The site on this structural protein from Alphalipothrixvirus SFV1 posed a problem of mixed chemistry. Helical tyrosines and lysines lay alongside a loop aspartate and strands bearing more aromatic rings, so an antibody Fv had to cover greasy surfaces while accommodating charges of both signs. All structures and outcomes here came from a model, and remain plausible predictions that no experiment has checked.

Target sequence: MSLSNYTIYLLKKYLDVEVKGNAINIYNFKRLSVEDLNGYVVITAFFEWGLIRKHYEKLIFIISNQNVTLDIHGMTLRFKGSVNIYSYGDYVTFVIYVYE

Starting design: VH: EVQLQQSGPELVQPGASVKISCKTSGYTITANYIHWVKQSHGKSLEWIGGINIFRLKTSYKQSFKDKATLTVDKSSSTAYMELNSLTSEDSAVYYCATTSTDYWGQGTLVTVSA VL: DILLTQSPAILSVSPGERVSFSCRASQSIYSALHWFQQRINGSPRLLIEYTSYQASGIPSRFSGSGSGTDFTLTINSVESEDIADYYCQQFYSKPITFGSGTKLEIK

Modelled complex:
């Protein structure tokens, strides 16, 4: 299963998003930070765009086993699933499966 | 304080073209997409199409594919809509709006004189 | 194209009354619906996003509910500044479509 329609709406509201099935491409990607915190993993993706004034956004995944908390612009969403991440320079791909 | 500033009113002859601008400014361009919407005299709103301002990918309502052309100048953060072959049925107020339609321009009145 | 039917065309109420606006979609749009206010000579103003979320700066008296095909905008206690036309908009599928609007009048 894929992310909920509301989660996709929020991603598209704040980021340049292209959805292809369970794969989500997000453009203007800058870097990825990964922290392993004693039984859970925090993954932060940073985005930056603009020519004259820079605009910044981030996505935060907090993962413990199959429990995923996704923070989009301060709004948190929770699901059970898996997240695989692939970076391609100026964009990042999240392959997300929702189990329930 | 996101602002969408549109170009001023246009009075044009039938058969002419008009190009409306929509310049974005303020703290946040929360979206990478600009919508264009038509509102005819005292009537409801009609979506014309939209454009991704970074990748320049367009989408049009079928009835507007041959009427409207959407472009963007990224260096000035300005979106444009060109309307061609104007008729009296094109007389309306035209709006630009951000991705989630949370911010709208002030509107541009286009009047096509008979 | 997804048709949005708003009813009634005109609502006339007294200040302080509760009023509800109806929007019905011709097919399920899940919760992909926005509500807009348009005052005379004004641009549309987003009131409620994604069925039930108040937009930034919108007074708490405005609320939204529904899902699927039936949606409601409610003003819990109408104020004179609420005189306007109200539109629903679906963004579930392209082309994006709007309802025909409901005019709110204050007695």
């Amino acid at each position: 299963m894929s992310l909920s329609n509301y989660t996709i709406y929020l991603l598209k509201k704040y980021l340049d998003v292209e959805v292809k099935g369970n794969a989500i491409n997000i453009y203007n990607f800058k870097r990825l930070s990964v922290e392993d915190l004693n039984g859970y993993v925090v993954i932060t993706a940073f985005f930056e765009w603009g020519l004259i004034r820079k605009h910044y956004e981030k996505l935060i995944f907090i993962i413990s086993n199959q429990n995923v908390t996704l923070d989009i612009h301060g709004m948190t969403l929770r699901f059970k699933g898996s997240v695989n991440i692939y970076s391609y320079g100026d964009y990042v791909t999240f392959v997300i499966y929702v189990y329930e | 304080e996101v602002q969408l500033q549109q170009s001023g009113p246009e009075l044009v002859q039938p058969g002419a073209s008009v190009k409306i601008s929509c310049k974005t400014s303020g703290y946040t361009i929360t979206a990478n997409y600009i919508h264009w919407v038509k509102q005819s005299h005292g009537k409801s709103l009609e979506w014309i199409g939209g454009i991704n301002i970074f990748r320049l990918k367009t989408s049009y309502k079928q009835s507007f594919k041959d009427k409207a052309t959407l472009t963007v100048d990224k260096s000035s953060s300005t979106a444009y809509m060109e309307l061609n072959s104007l008729t009296s049925e094109d007389s309306a107020v035209y709006y630009c709006a951000t991705t989630s339609t949370d911010y709208w321009g002030q509107g541009t009145l286009v009047t096509v004189s008979a | 194209d997804i048709l949005l039917t708003q009813s009634p065309a005109i609502l006339s109420v007294s200040p302080g009354e509760r009023v509800s606006f109806s929007c019905r979609a011709s097919q399920s749009i899940y919760s992909a619906l926005h509500w807009f206010q348009q005052r005379i000579n004004g641009s549309p103003r987003l009131l409620i996003e994604y069925t039930s979320y108040q937009a930034s700066g919108i007074p708490s008296r405005f609320s939204g509910s529904g899902s699927g095909t039936d949606f409601t905008l409610t003003i819990n206690s109408v104020e004179s500044e609420d005189i306007a036309d109200y539109y629903c908009q679906q963004f579930y599928s392209k082309p994006i479509t709007f309802g025909s609007g409901t005019k709110l009048e204050i007695k």

Binder residues carry H: for the heavy chain or L: for the light chain, and unprefixed residues are the target's. Numbering is sequential along each chain. Each mutant was built from and compared with the working design, the best one up to that point.

## Mutant 1

Three CDR-H1 mutations came together: I to L at position H:29, A to L at H:31 and N to P at H:32. The isoleucine had grazed W49 and H55, the alanine had no steady contact, and the asparagine had rested on D16. The mutant scored below the starting design and had no reliable pose. Proline may have distorted the loop, though its effect was not isolated.

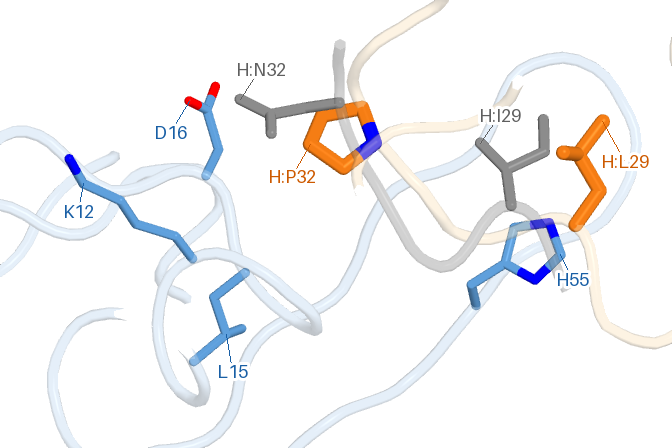
N to P at H:32 and I to L at H:29 near K12, L15, D16 and H55, with old side chains gray, new ones orange and target residues blue. Throughout, dashed lines are the polar contacts of just the one model drawn; some don't hold up in repeat predictions, and the text doesn't count them.

## Mutant 2

N became Y at position H:32, beside D16, and T became Y at H:99 in CDR-H3, where it had only brushed K12. The pair scored above the starting design and became the working design. H:Y32 hydrogen-bonded to the backbone of K12 and L15 and packed against L15 and D16, while H:Y99 lay against K12 and K13. Both rings probably helped by reaching surface that the shorter residues had left uncovered.

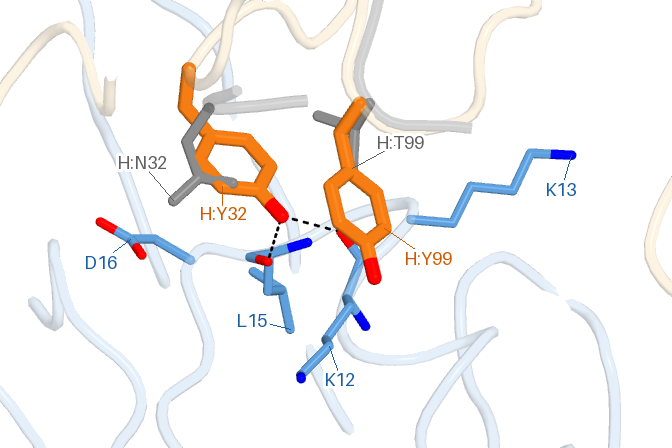
N to Y at H:32 and T to Y at H:99, with K12, K13, L15 and D16.

## Mutant 3

The mutations were G to H at position H:26, whose backbone had hydrogen-bonded to R53, and Y to W at L:30 in CDR-L1, which had skimmed N5. The mutant scored level with the working design and was not kept. The histidine only grazed R53 and the tryptophan found no steady partner, suggesting that neither old contact had mattered much.

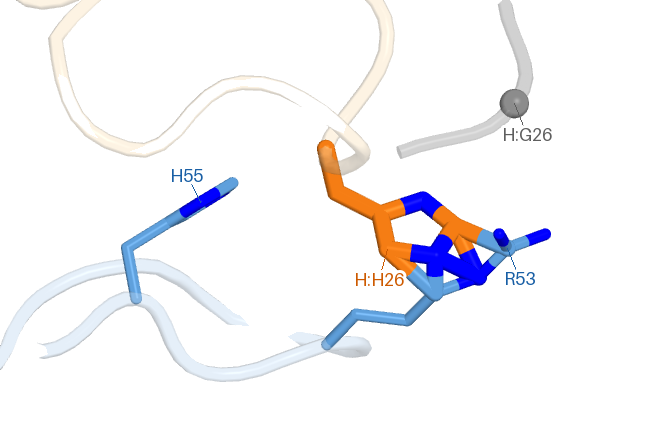
G to H at H:26 near R53 and H55, with the old binder laid onto the new pose.

## Mutant 4

This mutant combined S to R at position H:100, E to Y at framework position L:49 and Y to I at L:53. The serine had touched K13, the glutamate had bonded to Y9 and formed a salt bridge with K13, and the tyrosine had lain on Y6. It scored far below the working design, and the model could not place it confidently. Removing an acid and adding a base beside K13 was a likely cause.

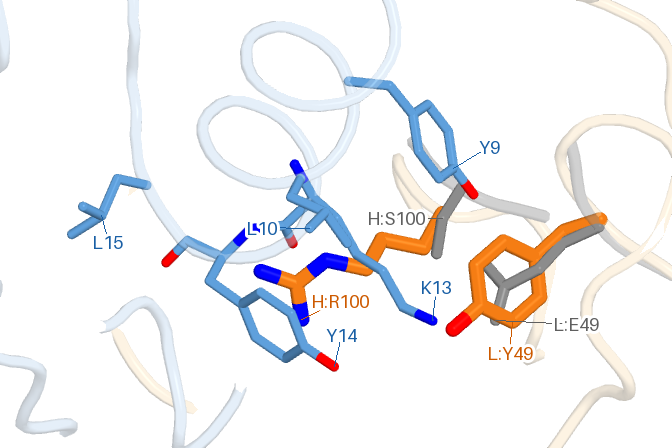
S to R at H:100 and E to Y at L:49, laid onto the earlier design's pose near Y9, K13 and their neighbors.

## Mutant 5

CDR-L2 received Y to M at position L:50 and Y to W at L:53. Both tyrosines had packed against Y6, and L:Y50 had also covered N5 and Y9 and bonded to the Y6 backbone. The result scored far below the working design. No dependable pose emerged, perhaps because methionine offered neither the ring nor the hydroxyl that had fitted this helix.

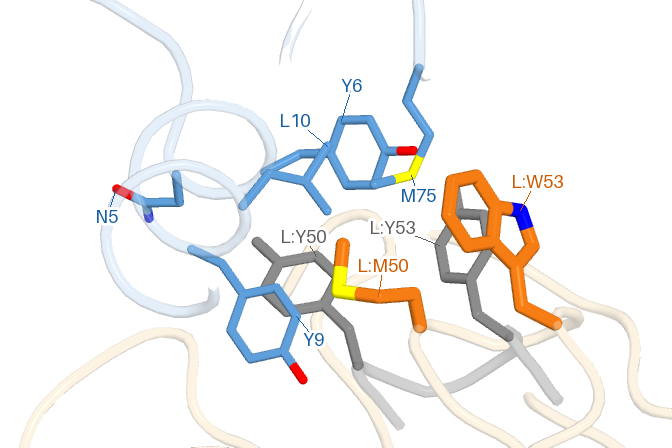
Y to M at L:50 and Y to W at L:53, with N5, Y6, Y9, L10 and M75.

## Mutant 6

T to I at position H:30, which had leaned on W49, accompanied Y to S at L:50, which had spanned N5, Y6 and Y9. Together they scored far below the working design. The isoleucine merely brushed K13 and Y14. The serine kept only Y6, apparently too short for the backbone bond, and new packing of L:E49 against Y9 did not compensate.

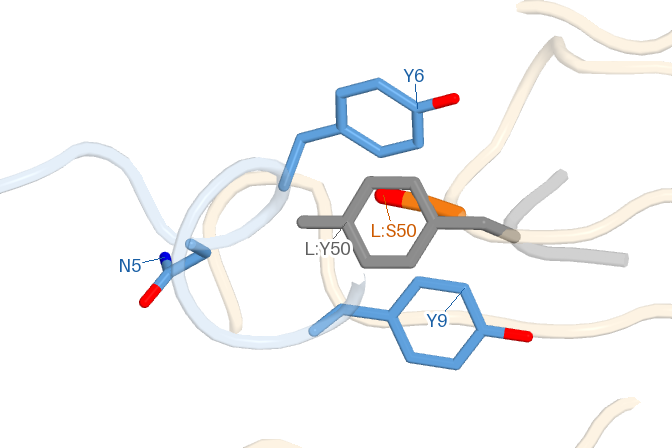
Y to S at L:50, with N5, Y6 and Y9.

## Mutant 7

Y to S at position L:50 returned, with T to I at H:28 and Y to A at L:30, whose old residues had grazed H55 and N5 respectively. This combination scored below the working design. Those two contacts stayed faint, and L:S50 again reached only Y6. H:Y27 gained H55 and L:E49 packed on Y9, while H:T30 lost W49. The missing L:50 ring was the likeliest cost.

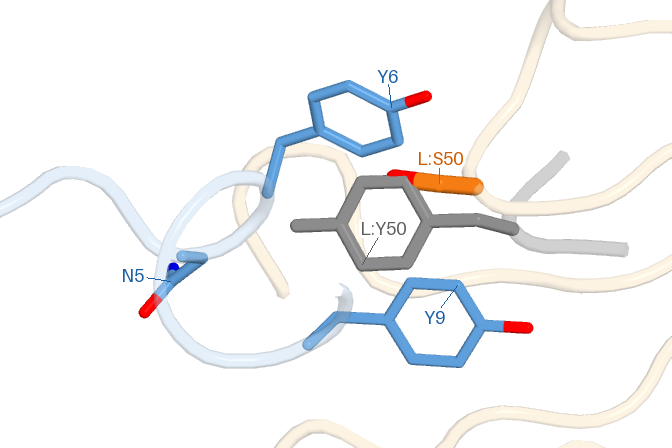
Y to S at L:50 in this mutant, beside N5, Y6 and Y9.

## Mutant 8

I became V at position H:29, whose backbone had bonded to H55, and Y became R at H:99, which had covered K12 and K13. The mutant scored below the working design. The arginine packed on K12 and bonded to its backbone, but brought like charges together, a probable penalty. The valine only skimmed W49, and contacts from H:T30 to W49 and H:S100 to K13 disappeared.

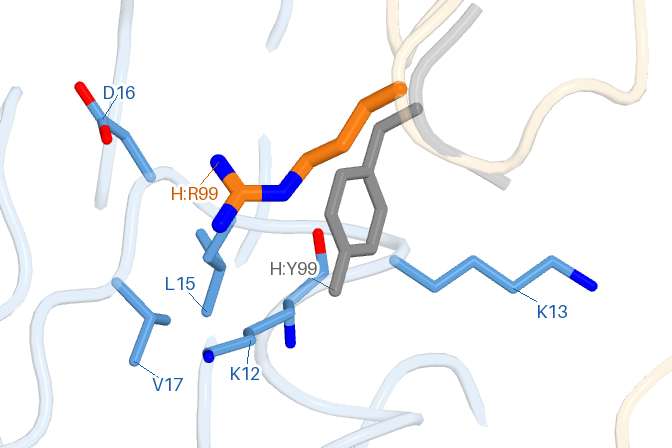
Y to R at H:99, with K12, K13, L15, D16 and V17.

## Mutant 9

The mutations were T to H at position H:28, at the edge of H55, and R to H at H:55 in CDR-H2, which had formed a salt bridge with D16 and lain against Y27. They scored far below the working design. The histidine at H:55 still touched Y27 and hydrogen-bonded to D16, but a mostly neutral ring was probably a poor substitute for a full charge. H:28 remained peripheral, H:Y27 gained the target's H55, and H:T30 lost W49.

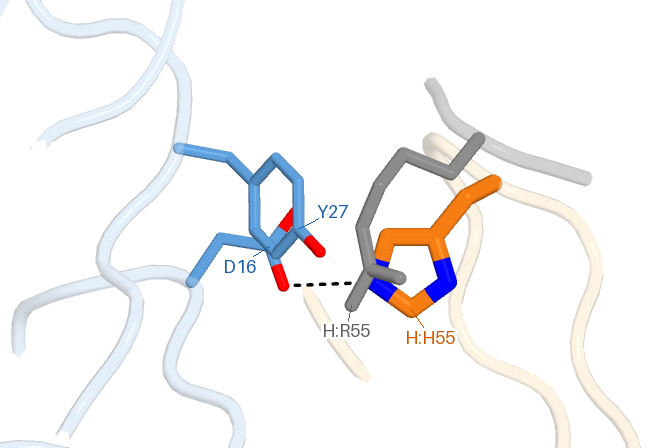
R to H at H:55, with D16 and Y27.

## Mutant 10

S to A at position H:100, against K13, was paired with Y to D at L:30, which had hardly reached N5. Scoring above the working design, this mutant replaced it. The alanine kept the K13 contact, and the aspartate hydrogen-bonded to N5. That bond may explain the gain, although shedding a hydroxyl at H:100 could also have contributed.

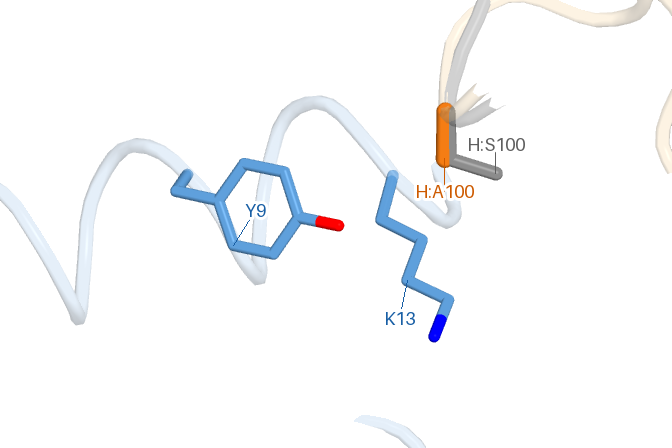
S to A at H:100, with Y9 and K13.

## Mutant 11

CDR-H2 took N to S at position H:52, which had hydrogen-bonded to D16, and R to W at H:55, which had paired with D16 and E18 and packed on Y27. The mutant scored below the working design. The serine kept its bond, and the tryptophan bonded to the D16 backbone and spread over D16 to E18, N25 to Y27, and Y91. This broader packing apparently could not repay the lost salt bridges and the lost bond from H:Y32 to K12.

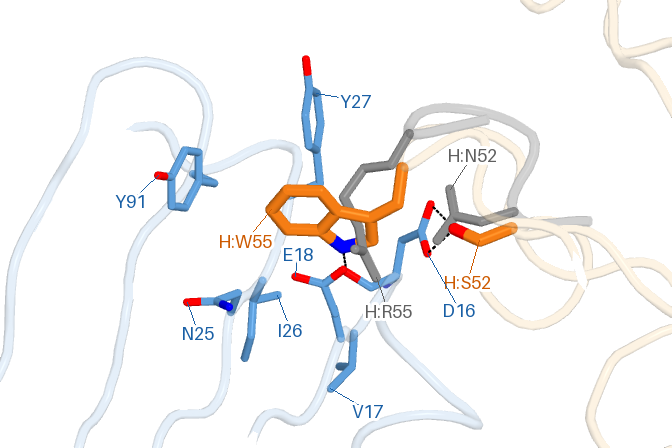
R to W at H:55 and N to S at H:52 near D16, E18, Y27 and Y91, with the old binder laid onto the new pose.

## Mutant 12

Y became V at position H:27, which had brushed R53, and F became L at H:54, which had rested on W49 and G50. The mutant scored about even with the working design, which stayed in place. The valine still brushed R53 and the leucine kept W49, so neither ring seemed essential.

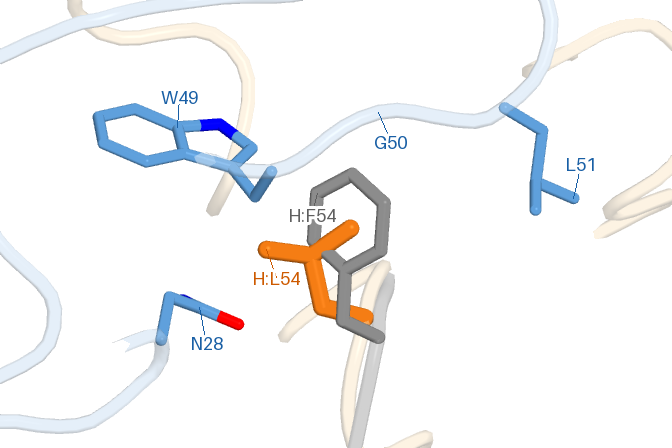
F to L at H:54, with N28, W49, G50 and L51.

## Mutant 13

This mutant carried Y to K at position H:32, E to K at L:49 and Y to F at L:50. The old residues had hydrogen-bonded to the K12 and L15 backbone, to Y9 and to the Y6 backbone respectively, and L:E49 had also paired with K13. It scored far below the working design, with no trustworthy pose. Two new lysines near K12 and K13 plausibly caused repulsion, and the cost of losing the L:50 hydroxyl could not be separated out.

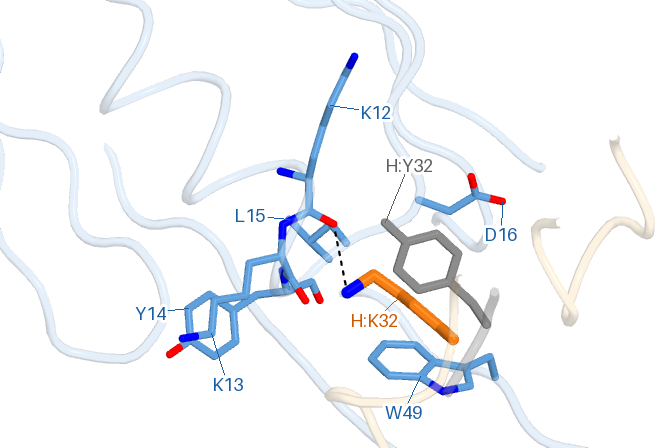
Y to K at H:32, with K12 through D16 and W49.

## Mutant 14

R to E at position H:55 joined Y to N at H:99 and F to L at L:91 in CDR-L3. The arginine had engaged D16, E18 and Y27, the tyrosine K12, and the phenylalanine Y9. The three scored far below the working design and left the pose uncertain. An acid facing two target acids was an obvious suspect, but two packing rings had gone as well.

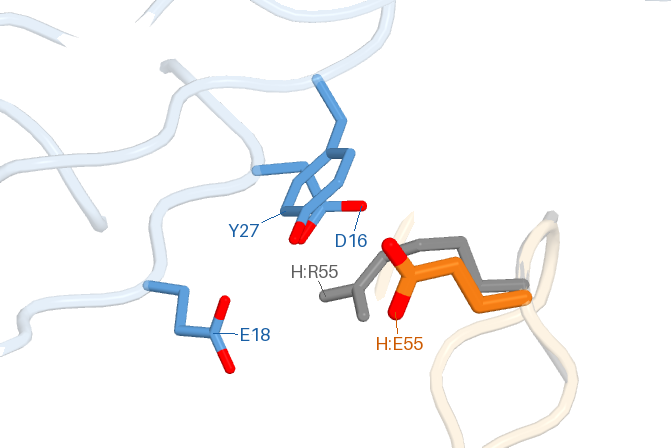
R to E at H:55, with D16, E18 and Y27.

## Mutant 15

The mutations were I to L at position H:29, T to P at H:30 and T to F at H:101. The isoleucine's backbone had bonded to H55, H:T30 had skimmed K13 and W49, and H:T101 had no steady contact. This set scored above the working design and was carried forward. H:L29 grazed W49, H:P30 grazed W49 and H55, and H:F101 found no lasting partner, so their contacts did not explain the gain. H:T28 did gain a bond to the R53 backbone, possibly because the loop had been reshaped.

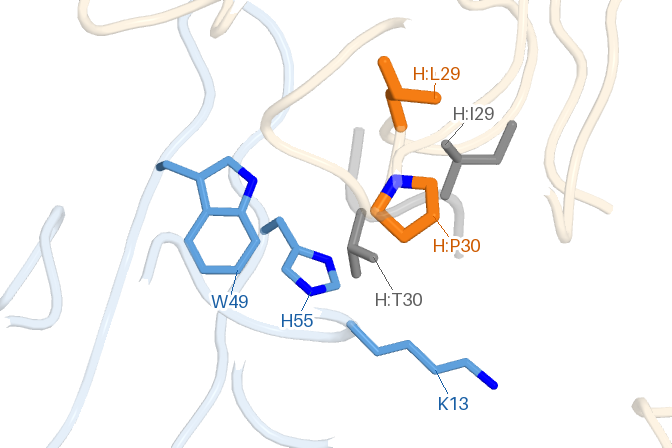
T to P at H:30 and I to L at H:29, with K13, W49 and H55.

## Mutant 16

P became D at position H:30, at the fringe of W49 and H55; D became S at L:30, which had bonded to N5; and F became Y at L:91, against Y9. The mutant scored far below the working design. H:D30 packed on W49 and H55, L:Y91 kept Y9, and H:K57 gained a salt bridge with E18. However, the bonds from L:30 to N5 and from H:T28 to R53 vanished. Those losses, or a charge pressed against aromatic rings, may have been responsible.

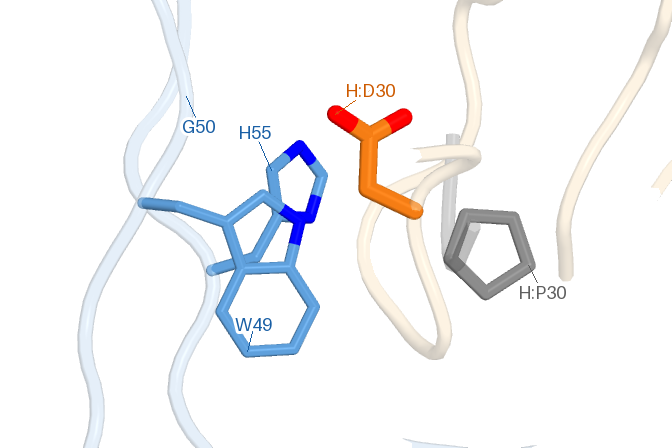
P to D at H:30, with W49, G50 and H55.

## Mutant 17

A to I at position H:100, against K13, came with Y to N at L:50, which had covered N5, Y6 and Y9. The pair scored far below the working design. The isoleucine added Y9, while the asparagine kept Y6 and Y9 but lost N5 and the bond to the Y6 backbone. H:P30 settled on W49 and H:K57 paired with E18, but H:T28 lost its R53 bond. Losing L:Y50 was again a likely cause, perhaps compounded by crowding at H:100.

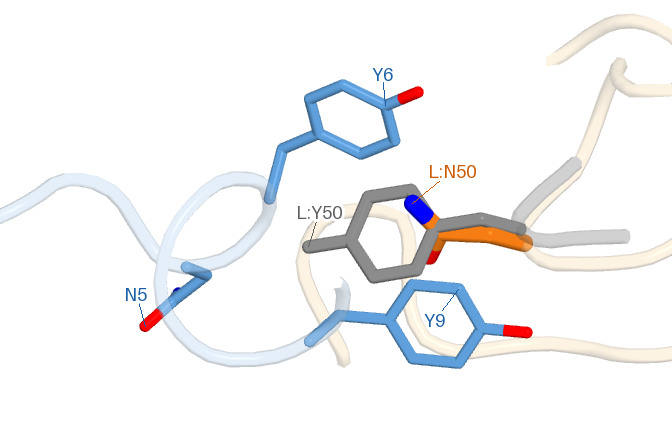
Y to N at L:50, with N5, Y6 and Y9.

## The final design and what the site favored

Mutant 15, which included the mutations of mutants 2 and 10, was the best overall. It scored far above the starting design and had a confidently predicted interface.

Final design: VH: EVQLQQSGPELVQPGASVKISCKTSGYTLPAYYIHWVKQSHGKSLEWIGGINIFRLKTSYKQSFKDKATLTVDKSSSTAYMELNSLTSEDSAVYYCATYAFDYWGQGTLVTVSA VL: DILLTQSPAILSVSPGERVSFSCRASQSIDSALHWFQQRINGSPRLLIEYTSYQASGIPSRFSGSGSGTDFTLTINSVESEDIADYYCQQFYSKPITFGSGTKLEIK

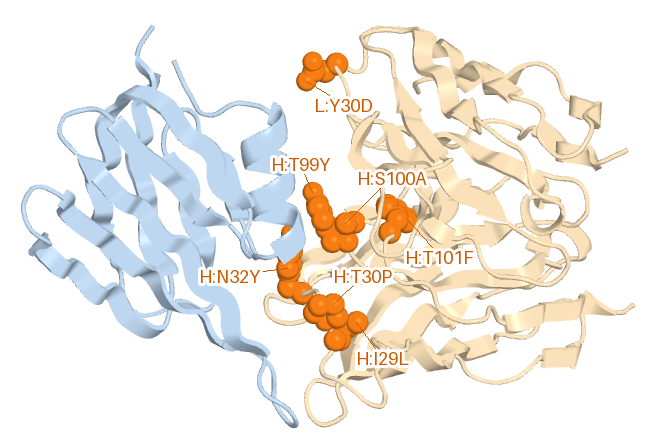
The whole final complex, with the target pale blue, the binder pale orange and side chains that differ from the start as orange spheres.

Because mutations always came in groups, the preferences at single positions are inferences. Along the helix, the predictions favored tyrosine at L:50, where every mutant with a replacement scored lower. It sat among L:Y53 on Y6 and L:H34 and L:F91 on Y9. They also favored acids at L:49, for Y9 and K13, and at L:30, for N5. Around K12 and K13, they favored tyrosines at H:32 and H:99 and a small residue at H:100. D16 was best met by arginine at H:55, with a hydrogen-bonding partner at H:52.

Near W49, either phenylalanine or leucine served at H:54. H:L29, H:P30 and H:F101 were favored as a set, alongside the bond from H:T28 to R53. The changes to avoid, on these predictions, were positive charges near K12 and K13, an acid facing D16 and E18, and trading a salt bridge or the L:50 tyrosine for extra packing.